# Fitting an antibody to limonene-1,2-epoxide hydrolase

How do you bind a surface that mixes oily side chains with charges and backbone polar groups? Burying the oily parts pays, but every polar group stripped of water needs a new partner. That is the problem limonene-1,2-epoxide hydrolase poses for our binder, an antibody Fv.

Here is the target: MSLIEAFNANDLDAITDHFTDTSVYHNIPMEAVTGAAAIREALNGFLGMSTAIDWVLVHIAEGEDGAVLTERVDRFEINGKWLELPVMGTFEVSGGKIQAWRDYFDLNQFQSQLA

And here is the starting design: VH: QVQLVQSGAEVKKTGSSVKVSCKASGYSLLSSRIHWVRQAPGQALEWMGHFFFRKGEAKYNDKFKGRVTLTVDRSMSTAYMELSSLRSEDTAMYYCKTEHDGIDYWGQGTMVTVSS VL: DIVMTQSPDSLAVSLGERATINCKSSQSLLNKFIGLDVLTWYQQKPGQPPKLLIYWASIRASGVPDRFSGSGSGTDFTLTISSLQAEDVAVYYCQNEKNPPLTFGQGTKVEIK

Here is the predicted structure of the unmutated complex.
């Protein structure tokens, strides 16, 4: 199950299976989170608030060094309201696991929709 | 208009079960989450659990040790909360709640009285 | 479980004066994925369901008067009523909405002095 499919299924176990104890997940406007256990804890709170997740892949490319670059529109429903966030994400993959994941987006655009 | 209408008051004996209904109108249940909250007379609010309609899954407060079952009937647009093995301390007002379009909507409450 | 502790248990305030209610959580309510504190405030009058006042620690719900404000972060939060009105006599609850169980504080009763 791909990472996007796992998010869209709101499946915390499937999402967590993509990471190791040294993986770094970084929403760039915020603090980075290291390790599958810490990543799981942060996502558990988010998934508990989201009644639906619909992350849409717009473009995907692989760099010469094997990094995966994505352009997405991350849609999710919180408190009965659909939010929509354009995101650029970079994934560094090793051994079939994500070692680093960085998501770039406008924090104000995200947080203002929550109000 | 979003509206949650609950079933009427119940009087139950210890050891029995109660099933409270919460009928929703004015919005799609598929896009929502129904919470159940209770309040004993003169006491604080207590979260019992919630049901995610889209996922068809529930999360429970472990304090109730599996005595709570949350279900839905999609054809009737109705959520249910069943509390089994009733005790006198389960005497409380039981509320259902949902969030829609950034606003909280609460049912009117169902008083459940448990006596020996 | 995250334990929510409110202070004081009751508060008497003169009309037009400021009322301040504190809420402490046993764990940080900051969700690191969204960068916000997931703390909610409710008002409850006798015989009525609770009414949402503040969500995400500081965002006023639709239709809630400007005299209500929320502040704080991490484990320490405050609800402020800047100029108490007669209709604000109620019990106020904070709630953890970060992770289940979504626990409530014990409540703070606000009365007119």

Numbering runs sequentially along each chain, without an antibody numbering scheme. Every interface is model-generated, and every effect on binding is predicted rather than measured. Each candidate is a mutation of the best design so far, which we call the template. At the outset, the template has no reliable placement on the target.

## The CDR-L1 loop

We begin with light-chain I34A, which is predicted to bind less avidly than the template. Alanine removes most of a branched, oily side chain from CDR-L1. Neither version can be placed with confidence, so contacts cannot explain the difference. We keep isoleucine.

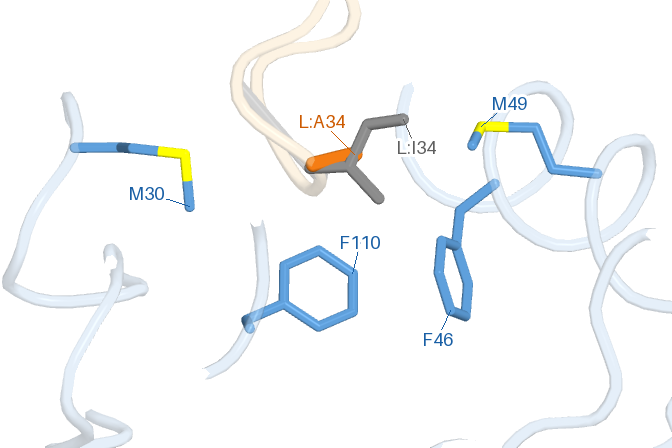
Light-chain I34A, with the old side chain in gray, the new one in orange, and target M30, F46, M49 and F110 in blue. These views use one predicted model apiece and draw its polar contacts as dashes; the text goes by what most predictions agree on, which may be fewer bonds.

The next candidate, light-chain N31D, outperforms the template in predicted binding. We now have a credible pose, in which the aspartate grazes the target's G45, F46 and M49. The mutation trades an amide for a negatively charged group of nearly the same size. Such faint contacts hardly explain the gain, though the charge may favor a useful loop conformation. N31D joins the template.

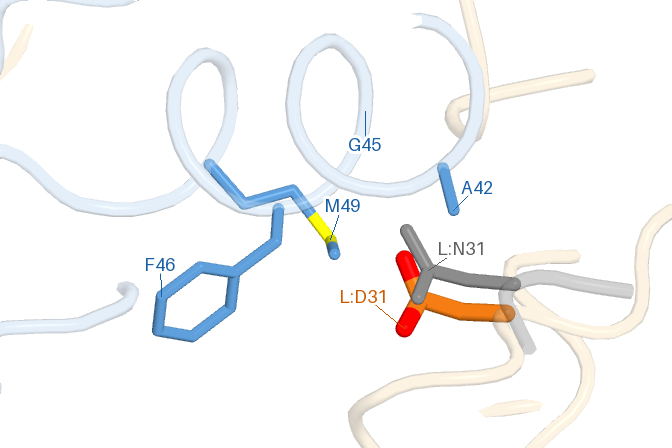
Light-chain N31D beside target A42, G45, F46 and M49.

## CDR-H2 and CDR-L1

Swapped into the template, heavy-chain R54Y is expected to impair binding severely. This CDR-H2 arginine rests against the target's A52 and forms a salt bridge with its E77. With tyrosine, the complex has no dependable pose. Tyrosine offers bulk but no positive charge, so the likely cause is the loss of a partner for that glutamate. Arginine stays.

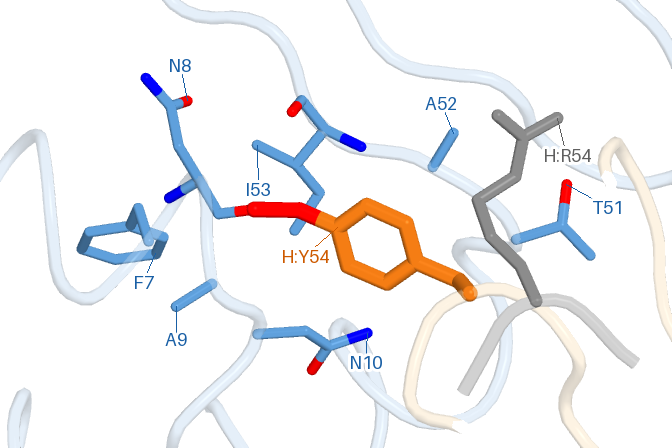
Heavy-chain R54Y with nearby target residues, including N10, T51, A52 and I53.

As for light-chain G35L, this candidate is modelled to bind far more loosely. The CDR-L1 glycine hydrogen-bonds through its backbone to the target's Q111, while the leucine version cannot be placed reliably. Leucine could make the same bond in principle, but it needs more room and allows fewer backbone angles. Either might disrupt the loop, and we retain glycine.

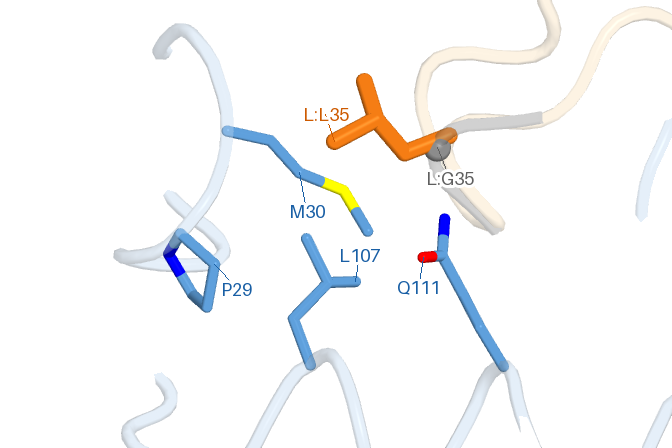
Light-chain G35L with target P29, M30, L107 and Q111.

Now light-chain D31F: a large predicted impairment. The aspartate only brushes the target's G45, F46 and M49, and you might think those neighbors would welcome an aromatic ring. Yet the pose becomes uncertain, as it is with asparagine. Size alone cannot account for both results, so this position seems to prefer a side chain that is acidic as well as small. The template keeps aspartate.

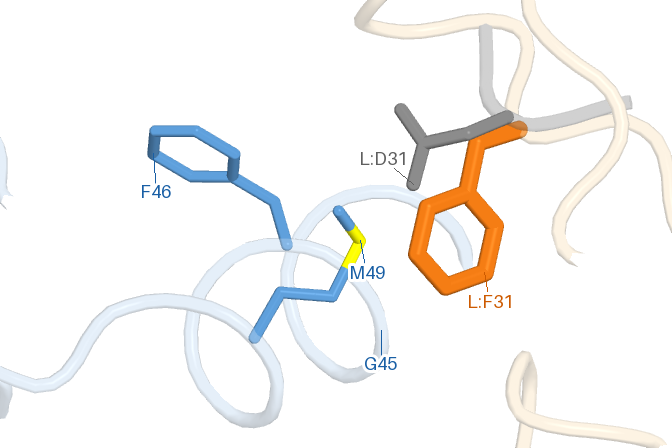
Light-chain D31F alongside target G45, F46 and M49.

## CDR-H1 and CDR-H3

With heavy-chain S32H, the predicted grip on the target is looser than before. This CDR-H1 serine makes glancing contact with the target's T51, whereas histidine lies against its G80. Across the interface, light-chain Y55 loses its packing against target A115. Perhaps accommodating the ring shifts the antibody enough to cost more than it gains. Serine remains.

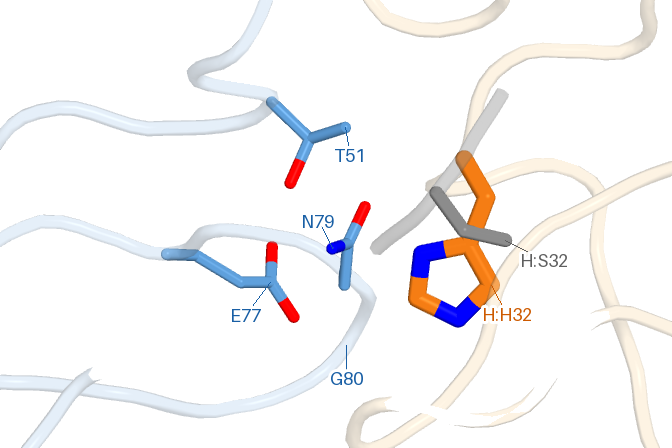
Heavy-chain S32H with target T51, E77, N79 and G80.

One position earlier, the binder with heavy-chain S31H is expected to bind less avidly than the template. Both residues hydrogen-bond through their backbone to the target's T51, and histidine adds packing against its E77. The contacts do not explain the decline, but they remind us that touching more of the target need not help. We keep this serine too.

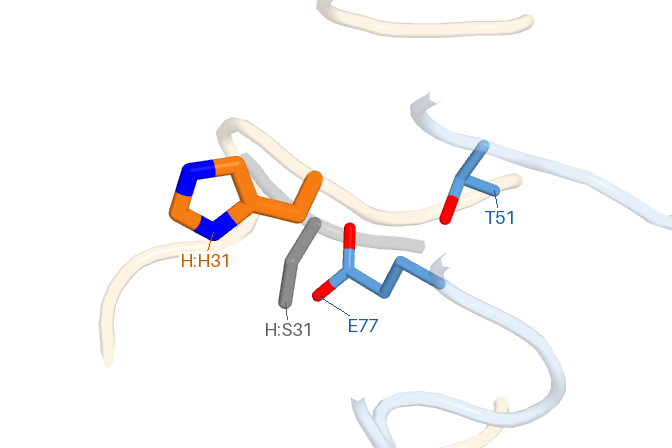
Heavy-chain S31H next to target T51 and E77.

In CDR-H3, heavy-chain G102N beats the template in computed binding. Glycine makes a backbone-to-backbone hydrogen bond with the target's N79. Asparagine preserves it, and adds hydrogen bonds to target N79 and to the backbone of target L114 and A115. An amide can both donate and accept, so it plausibly helps by linking this target loop to the end of the target chain. We carry G102N forward.

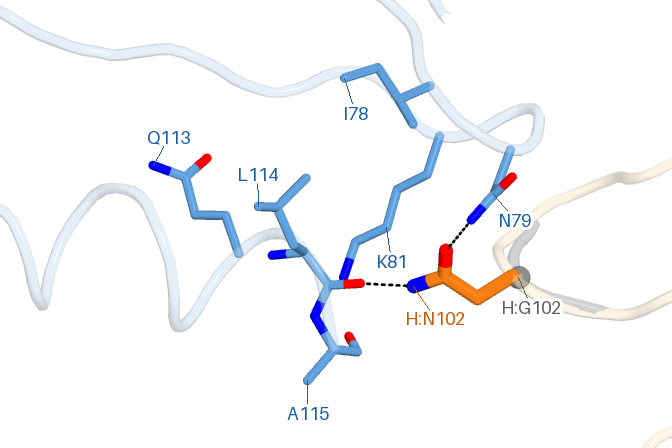
Heavy-chain G102N among target residues including N79, K81, L114 and A115.

## Along CDR-L1

Introduced into this template, light-chain V38R sharply weakens predicted binding. Valine sits against the target's M49, a compact hydrocarbon meeting a flexible, nonpolar side chain. With arginine, no trustworthy pose emerges. Presumably a long, charged residue is hard to fit or keep hydrated here. Valine stays.

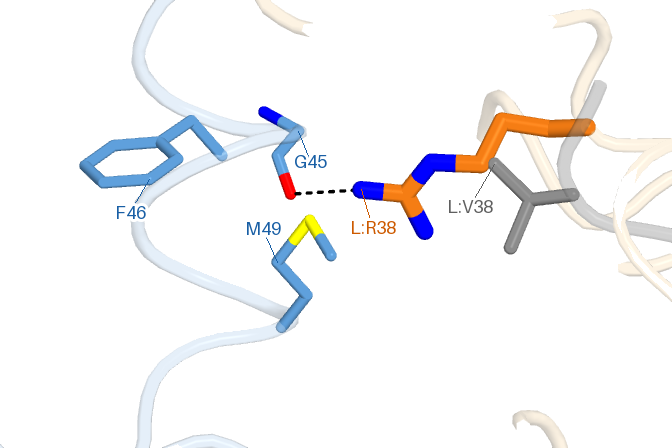
Light-chain V38R with target G45, F46 and M49.

What about light-chain K32Y? This candidate is predicted to bind more tightly. Lysine scarcely reaches the target's M30. Tyrosine nestles among target Y25, N27, M30, E31, V33 and A42, and hydrogen-bonds to the backbone of target N27 and E31. It appears to suit this mixed patch by supplying both a broad ring for packing and a polar hydroxyl.

The neighbors adjust as well. Light-chain D31 gains a hydrogen bond to the backbone of target F46 and packs against target M49. Light-chain F33 exchanges the target's Y25 and L43 for its W55, while heavy-chain N102 loses its side-chain bond to target N79. The balance is favorable, and K32Y enters the template.

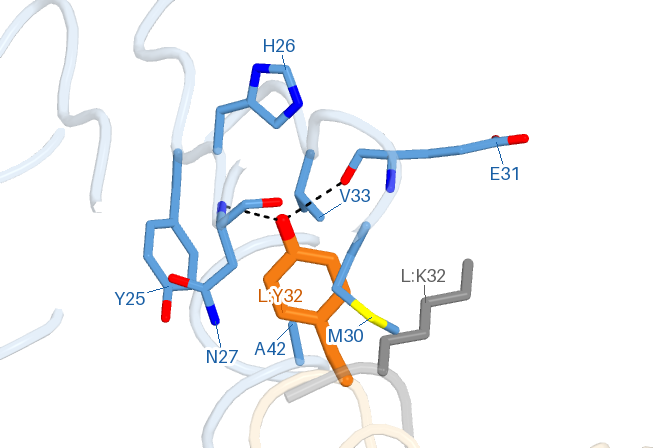
Light-chain K32Y with target residues including Y25, N27, M30, E31, V33 and A42.

We return to light-chain I34A, now on the updated template, and the prediction is a probable wash. Alanine gives up isoleucine's packing against target F110 but keeps the backbone hydrogen bond to target Q111. Light-chain D31 shifts its packing from the target's M49 to its F46, and light-chain F33 picks up target L43. Heavy-chain R33 and D101 lose hydrogen bonds to target G48 and G80, respectively.

These changes may offset each other, and we keep isoleucine. Notice that the same mutation is unfavorable in the starting design: its effect depends on the surrounding sequence.

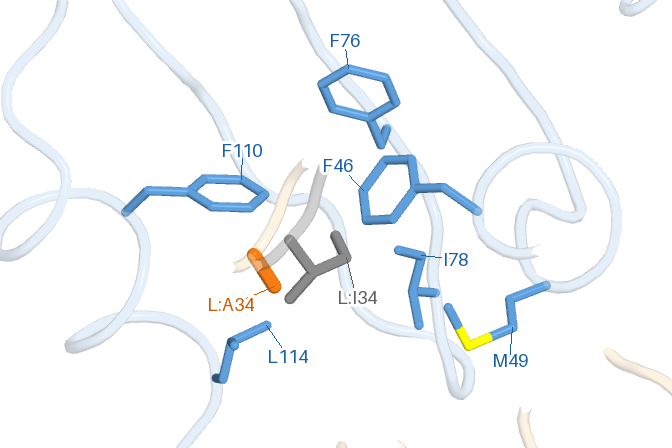
Light-chain I34A with target F46, M49, F76, I78, F110 and L114.

The light-chain I34V candidate's modelled grip is about as tight as before. Valine retains the packing against target F110 and the backbone bond to target Q111, and also meets target F46. Light-chain D31 again trades the target's M49 for its F46. Isoleucine, valine and alanine all preserve the backbone bond, which may be why size matters little on this template. We leave it unchanged.

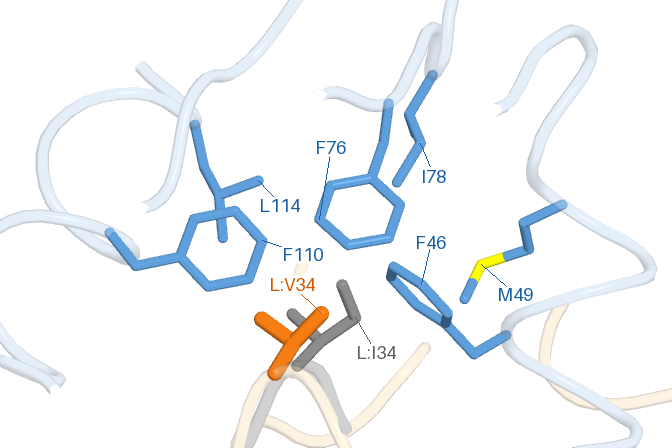
Light-chain I34V amid target residues including F46, M49 and F110.

With light-chain F33V, the binder is expected to bind about as avidly as the template. Phenylalanine lies against the target's aromatic F46, W55 and F76. Of these, valine reaches only F46, which light-chain I34 now touches too. That contact may compensate, or the ring may contribute less than its surroundings suggest. Phenylalanine is retained.

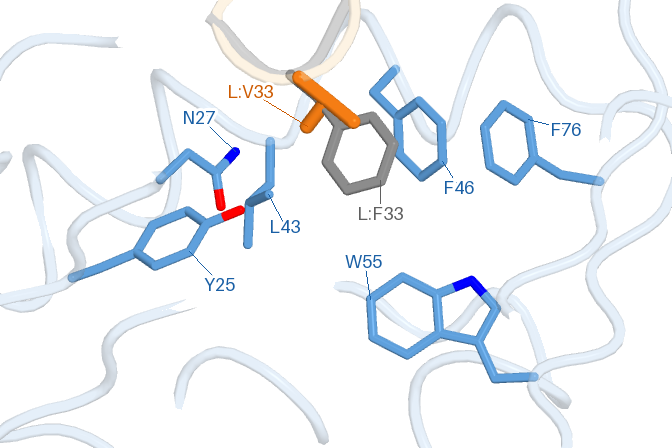
Light-chain F33V with target residues including L43, F46, W55 and F76.

## CDR-H2 and CDR-H3

Heavy-chain F52R roughly matches the template in predicted binding. The CDR-H2 phenylalanine covers the target's G48 and T51, while arginine instead hydrogen-bonds to the backbone of its L47. Light-chain Y32 also loses its packing against target E31. A polar contact seems able to stand in for packing here, without a net advantage, so the mutation is not adopted.

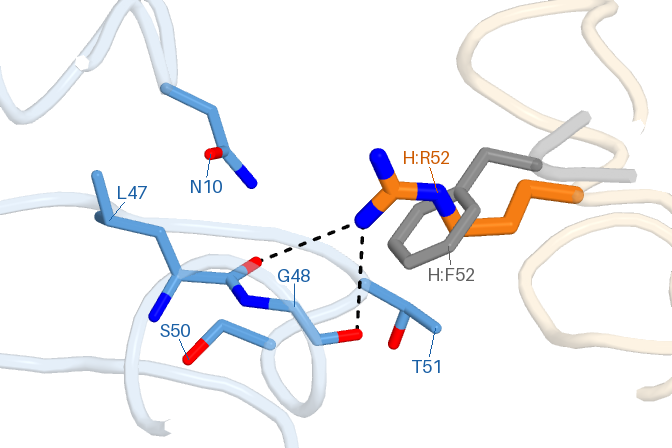
Heavy-chain F52R beside target N10, L47, G48, S50 and T51.

Placed in the template, heavy-chain E99T leaves computed binding essentially unaltered. Glutamate and threonine both lean on the target's N79, suggesting that this CDR-H3 position does not need a charge. Elsewhere, light-chain I34 gains contact with target F76, heavy-chain F52 loses target G48, and heavy-chain D101 loses its backbone bond with target G80. Glutamate stays.

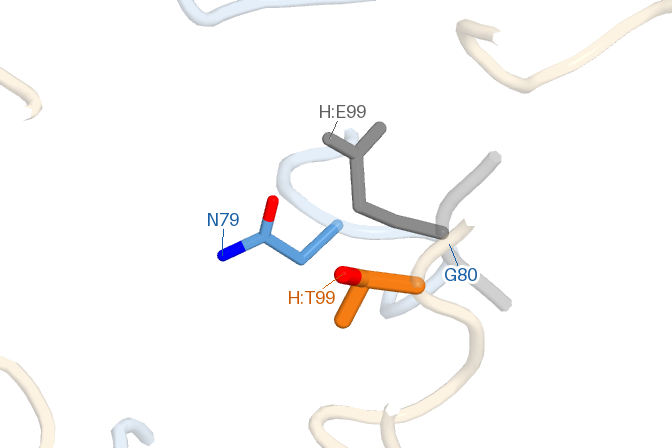
Heavy-chain E99T next to target N79 and G80.

## The whole interface

The best design overall combines light-chain N31D/K32Y with heavy-chain G102N. Its predicted binding is far better than that of the starting design, although confidence in the modelled interface is only moderate.

Here is its sequence: VH: QVQLVQSGAEVKKTGSSVKVSCKASGYSLLSSRIHWVRQAPGQALEWMGHFFFRKGEAKYNDKFKGRVTLTVDRSMSTAYMELSSLRSEDTAMYYCKTEHDNIDYWGQGTMVTVSS VL: DIVMTQSPDSLAVSLGERATINCKSSQSLLDYFIGLDVLTWYQQKPGQPPKLLIYWASIRASGVPDRFSGSGSGTDFTLTISSLQAEDVAVYYCQNEKNPPLTFGQGTKVEIK

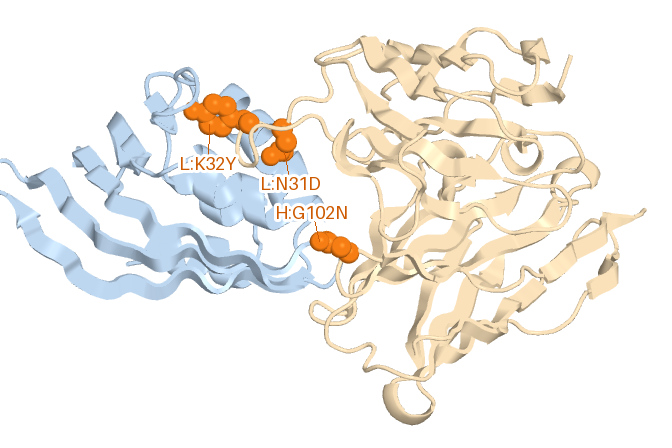
The final complex, with the target in pale blue, the binder in pale orange, and the side chains of light-chain N31D/K32Y and heavy-chain G102N as orange spheres.

So what does this target want? On the light chain, the predictions favor a CDR-L1 with a small acid at 31, tyrosine at 32 for packing and hydrogen bonding, glycine at 35, and a compact nonpolar residue at 38. Light-chain L36, W56 and I59 also pack around the target's L114, though their contribution is untested. On the heavy chain, the predictions favor arginine at 54, paired with target E77, and asparagine at 102, reaching the backbone of target L114.

There appears to be latitude at light-chain 33 and 34, which accept smaller nonpolar residues once the favorable mutations are in place, and at heavy-chain 52 and 99. The predictions argue against histidine at heavy-chain 31 or 32. They argue most strongly against bulky hydrophobic residues at light-chain 31 or 35, a long charged residue at light-chain 38, and giving up the salt-bridging arginine at heavy-chain 54.